Designing a minibinder against phospholipase A2

The target is phospholipase A2 from Pseudonocardiaceae.

Target sequence: MTATARFTRRLAGTTAIAASIMLAGGTAQAADIPSVTDQYLYSTSLSSFSQIRNDRPYPTQLDWSSDACSWSPDRPLGYDFTRACHRHDFGYRNYKRQNRFSESARKRIDDKFYSDMKTICAGRWACNSAAWTYYKAVRQFGAS

Starting binder, the first baseline: DSLEELFEKFLRKLNHSSDFSDKERKKAKKLFKEFQEYPKDNGLNSPEGEEVVIELLKILMKMVKRMVEKKKKKK

The predicted pose of the binder on its target:
Amino acid sequence: MTATARFTRRLAGTTAIAASIMLAGGTAQAADIPSVTDQYLYSTSLSSFSQIRNDRPYPTQLDWSSDACSWSPDRPLGYDFTRACHRHDFGYRNYKRQNRFSESARKRIDDKFYSDMKTICAGRWACNSAAWTYYKAVRQFGAS
Amino acid sequence: DSLEELFEKFLRKLNHSSDFSDKERKKAKKLFKEFQEYPKDNGLNSPEGEEVVIELLKILMKMVKRMVEKKKKKK
């Protein structure tokens, strides 16, 4: 129990939140908007992304708009991929705005979209099959 | 049976549709073929699995149509 309590106190008490706040406070240096974009896309959990999106940070430099997969029926098989659609739109729209929207970038954003939908699915096979269907559709037709 | 009929119906629509360019038609046929193999590769051969695949095929057909139409509006 002593080692567990020591590990827990060390992890819980110290630094994950405070270090994140201090790193965010360190953004008093000019933010590198492409780096922030990539952090939100690839280094942020889907739930944290949705919370960050509610605050719409860097509102003149980041495009937070989304049509939430309007190309598809709402709730395929009853599942709701809205949060994944929000991040997918964020990736596409900000990479286009930053002149970084290559085919390789699009594939990486699409792969993250698939991963996000599978996270929502939590192992449910019908949901995973819907996620696959969405992913394949954007791979073939998602470049506008 | 019913799934195979839906596949054939979609292919006929693609082959005769003036709304799809040849490049778009080729992409759609490739996607359709990948979808046709998905149940086999993922073990969805049960009646329950087949019903899910039928519904997903209908969704896929709708998505492709909307995406192609949206692309044409964007000029």

None of these binders has been made or tested, so all structures and binding effects are predictions.

The first variant combines G49Y and I59F in helix 3. Binder G49 grazes the target's W125, and I59 rests against its loop prolines P73 and P76. What the pair produces is much weaker predicted binding. No reliable complex emerges. Both edits add an aromatic ring, and either could crowd the interface.

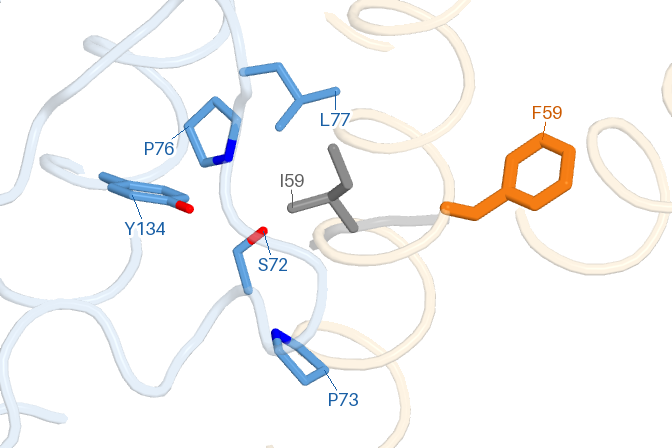
I59F beside target P73, P76 and L77, with the old side chain gray, the new one orange and target residues blue. Only one of the repeated predictions is pictured each time, with dashes for its possible hydrogen bonds; some don't hold up in repeat predictions, and the text doesn't count them.

Next come L31E and L60A. L31, in helix 2, lies against target K136, Q140 and F141, while L60, in helix 3, meets target T133. In silico, these edits should sharply lower affinity. The binder finds no dependable placement, plausibly because one edit puts a charge beside F141 and the other removes hydrophobic bulk.

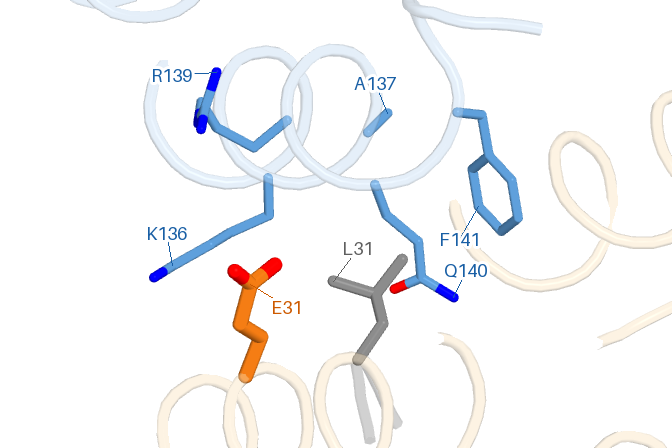
L31E near target K136, Q140 and F141.

L56I and M67V both alter helix 3. L56 sits against target L77, S129 and A130, and M67 reaches target W71, A137, V138 and F141. Assuming the binder acquires both, the complex is predicted to be far less stable. Its arrangement is uncertain, so contacts cannot show which branched replacement is responsible.

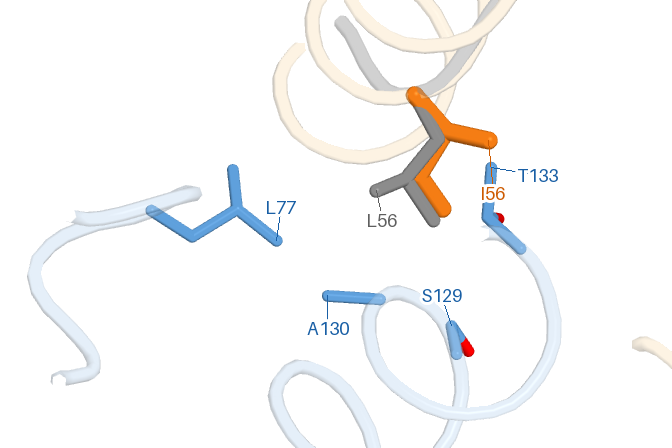
L56I near target L77, S129, A130 and T133.

K30Q changes a helix 2 lysine that brushes target Q140, and V68W a helix 3 valine against target F141. The result is much weaker predicted binding. Neither new residue holds a steady contact, and binder V52 loses target A126, although binder E34 gains target W132. Tryptophan may be too large for the valine's place.

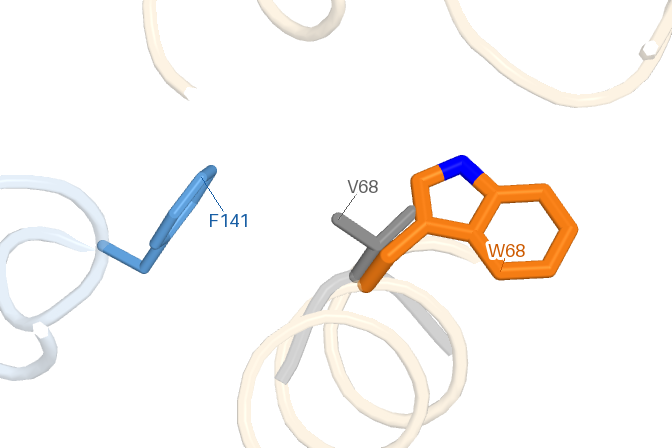
V68W beside target F141.

L31Y and L56R replace the leucines facing target F141 and L77, respectively. In silico, affinity should fall steeply. No convincing bound structure results. Tyrosine adds bulk and arginine brings charge to a largely nonpolar patch, so either may be at fault.

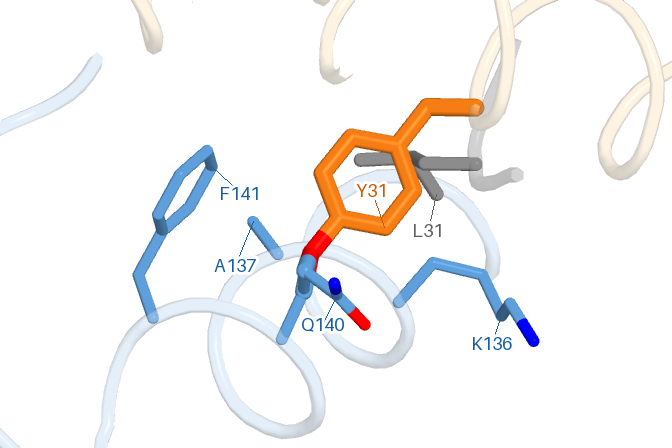
L31Y near target K136, Q140 and F141.

K62I and M63I are neighbors in helix 3. K62 touches target P73, and M63 spans target W71, S72, T133, Y134 and A137. With both edits, the complex is expected to be more stable, and this variant becomes the baseline. I62 keeps P73, I63 keeps W71, S72 and Y134, and binder R66 adds a hydrogen bond to the target's S70 backbone. Less flexible, nonpolar side chains may suit this loop, though the credit cannot be divided.

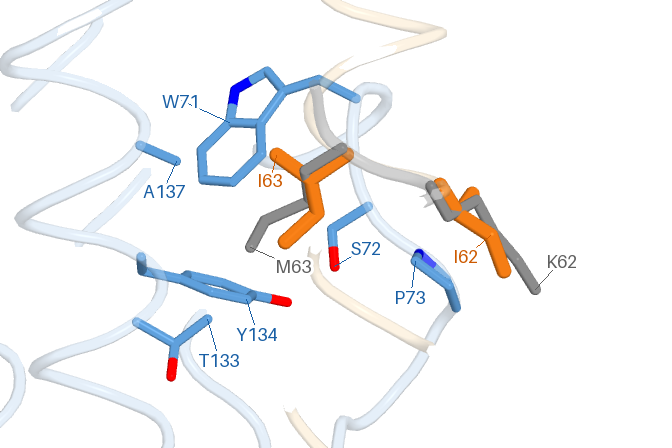
M63I and K62I near target W71, S72, P73 and Y134.

L56I and M67V return on the new baseline, again replacing the leucine against target L77, S129 and A130 and the methionine between target W71 and F141. What they produce is much weaker predicted binding. I56 trades A130 for T133, V67 retains only F141, and binder F35 and V68 lose target T133 and F141, respectively. Isoleucine branches closer to the backbone than leucine and may disturb the fit, but the shorter reach of V67 could also matter.

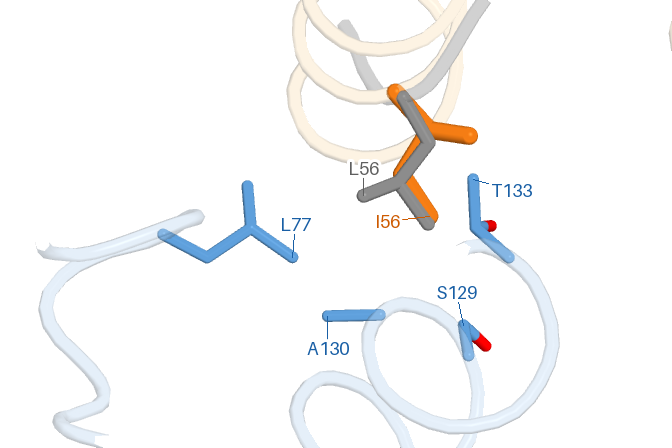
L56I among target L77, S129, A130 and T133.

Another variant pairs M67V with G49H, at the glycine skimming target W125. In silico, this should raise affinity, and both edits enter the baseline. H49 packs against W125, plausibly supplying surface that glycine lacks. V67 again keeps only F141, while binder K70 gains a hydrogen bond to target S70 and binder K74 no longer sits near the like charge of target K96. Since valine is tolerated here, L56I looks the likelier cause of the preceding loss.

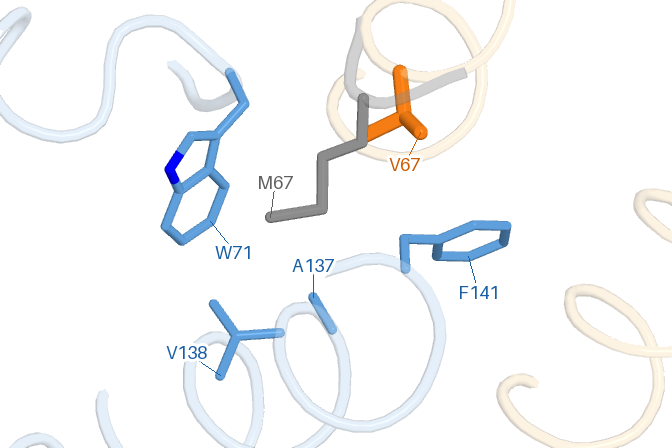
M67V near target W71, A137, V138 and F141.

K30S replaces the lysine at the edge of target Q140, and N45T a loop residue without steady target contact. Assuming both are made, the complex is predicted to be about as stable as before, so the baseline stays. S30 hydrogen-bonds to Q140, T45 remains uninvolved, and binder L31 loses target F141. An exposed hydrogen bond competes with water and may add little.

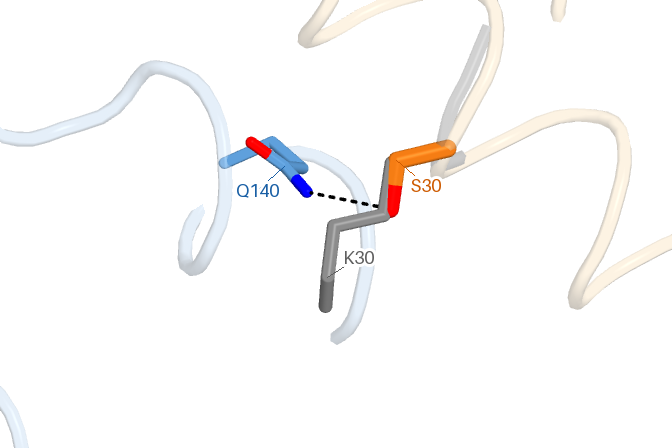
K30S beside target Q140.

K27Y edits a helix 2 lysine lying on target F141, and I63F the isoleucine against target W71, S72 and Y134. The pair produces much weaker predicted binding. Y27 keeps F141, while F63 exchanges Y134 for A137. A rigid ring may fit poorly where methionine and isoleucine are accommodated, though the tyrosine could share the blame.

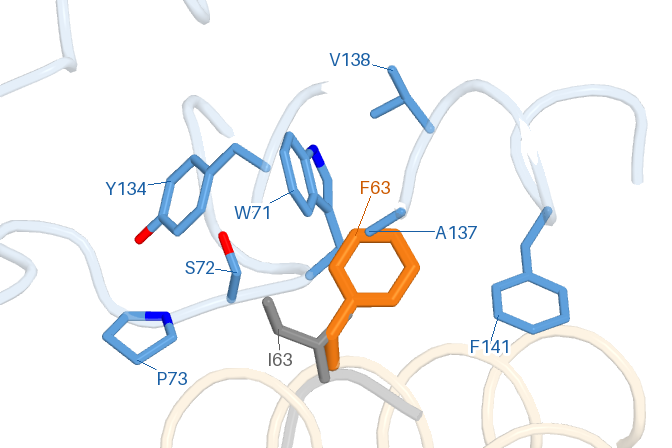
I63F near target W71, S72, Y134 and A137.

L31M and V64A change residues that both touch target F141, with L31 also meeting K136 and Q140. In silico, they should greatly lower affinity. Both replacements keep their partners, though binder K27 loses F141. Looser packing around that ring is possible, but the contacts do not explain so large a drop.

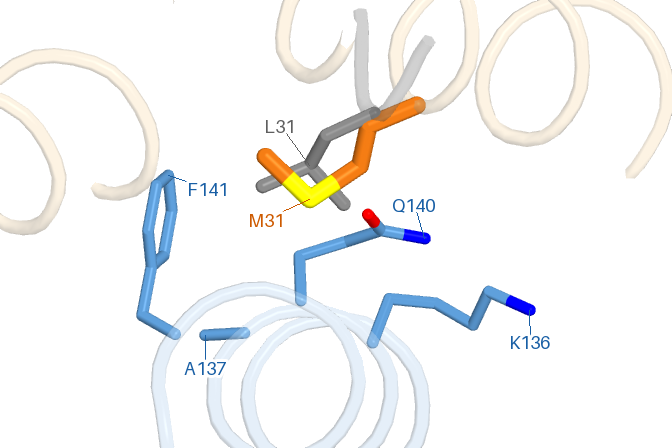
L31M near target K136, Q140 and F141.

L31A shortens the same leucine, and E55A a helix 3 glutamate that only skirts target L77. With these edits, the complex is expected to be less stable. A55 stays marginal, and A31 gives up K136 and F141 and scarcely reaches Q140. Binder K30 and E34 gain packing against target Q140 and K136, apparently too little to replace the leucine.

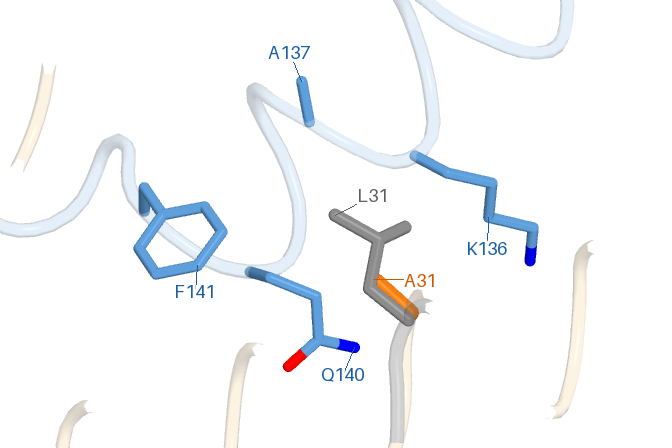
L31A near target K136, Q140 and F141.

A28L alters a helix 2 alanine at the fringe of target F141, and L56F the leucine against target L77, S129 and A130. What follows is much weaker predicted binding. The complex has no trustworthy arrangement, perhaps because the larger side chains hold the binder away from the target.

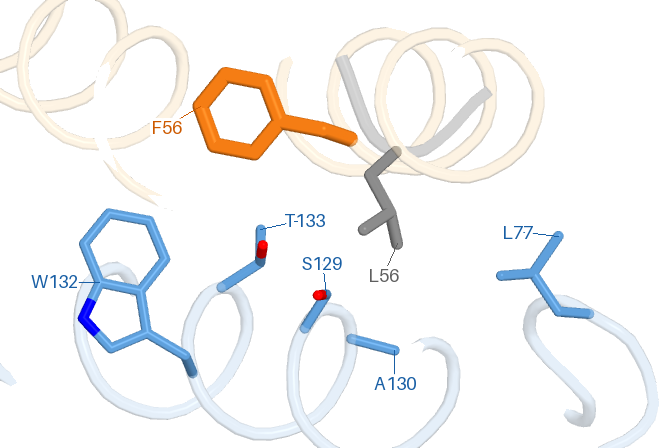
L56F near target L77, S129, A130 and W132.

I62P and R66Y face the target's loop, where I62 touches P73 and R66 lies on W71 and hydrogen-bonds to the S70 and S72 backbone. In silico, affinity should drop sharply. P62 loses P73 and just brushes W71. Y66 keeps W71 and bonds to S70 but not S72, and binder K70 loses its bond to S70. Proline probably distorts helix 3, and tyrosine cannot reproduce arginine's multiple hydrogen-bond donors.

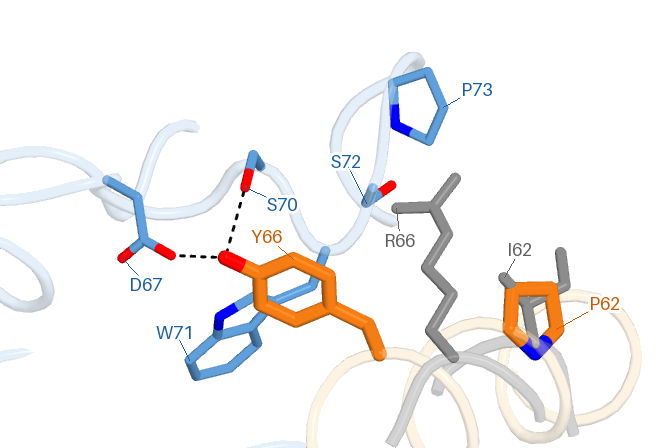
R66Y and I62P near target S70, W71, S72 and P73.

K27R changes the lysine on target F141, and L56V the leucine against target L77, S129 and A130. Assuming the binder acquires both, the complex is predicted to be less stable. R27 keeps F141 and adds packing and a backbone hydrogen bond with target Q140, but V56 retains only S129. Binder V64 also loses F141, and R66 its bond to target S70. As with the other replacements at 56, losing leucine's particular shape is a plausible cause.

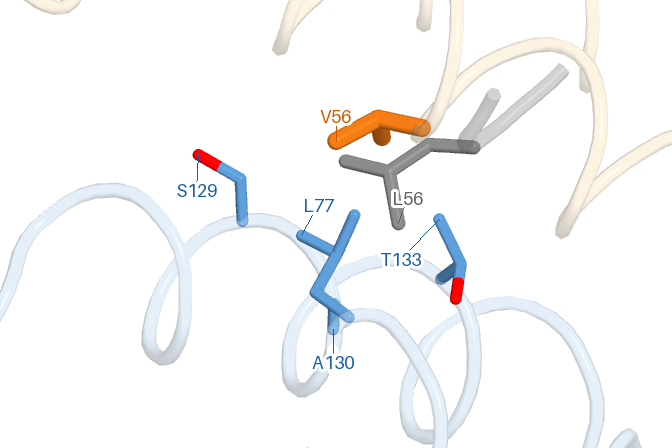
L56V near target L77, S129 and A130.

F7V edits a helix 1 residue with no steady target contact. It comes with E34D in helix 2, where the glutamate touches target W132 and forms a salt bridge with target K136. Together they produce tighter predicted binding, and both are kept. D34 leaves W132 but preserves the salt bridge and packs against K136, while binder V52 gains target L77. The shorter acid may pair more snugly with the lysine, or V7, still away from the target, may act through the binder's fold.

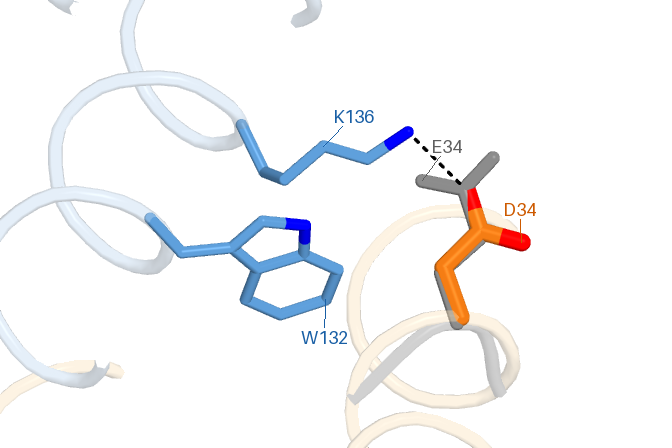
E34D beside target W132 and K136.

The best design carries F7V, E34D, G49H, K62I, M63I and M67V. It has a confidently modelled interface and is predicted to bind far better than the starting binder.

Final sequence: DSLEELVEKFLRKLNHSSDFSDKERKKAKKLFKDFQEYPKDNGLNSPEHEEVVIELLKILMIIVKRVVEKKKKKK

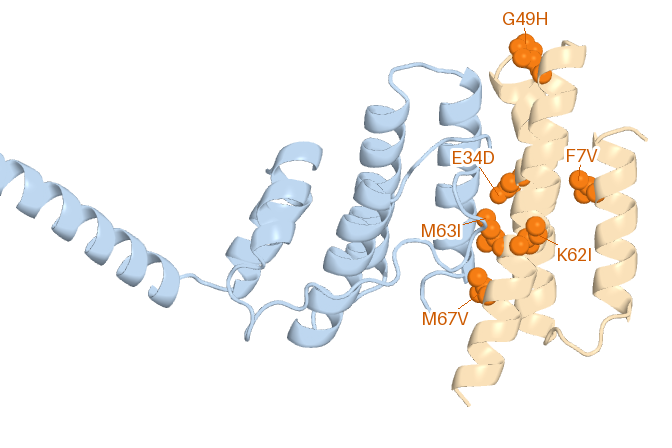
The final complex, with the target pale blue, the binder pale orange and side chains that differ from the start as orange spheres.

The predictions favor a closely fitted, mostly aliphatic face on binder helices 2 and 3, although paired edits leave each position's contribution uncertain. Leucine is preferred at 31, against target K136, Q140 and F141, and at 56, against target L77, S129 and A130. Every variant replacing either is predicted to bind less well. Binder I59, I62 and I63 cover the target loop from W71 to P76, L60 meets target T133, and V64 and V67 flank target F141. Binder F35 and Y38, never varied, lie on target W132.

Around this core, the predictions favor histidine at 49 against target W125, aspartate at 34 opposite target K136, and arginine at 66 for the target's S70 and S72 backbone, with binder K70 pairing with target D67. They disfavor variants with new large aromatics, charge in place of the central leucines, alanine in place of packed hydrophobic residues, or proline within helix 3.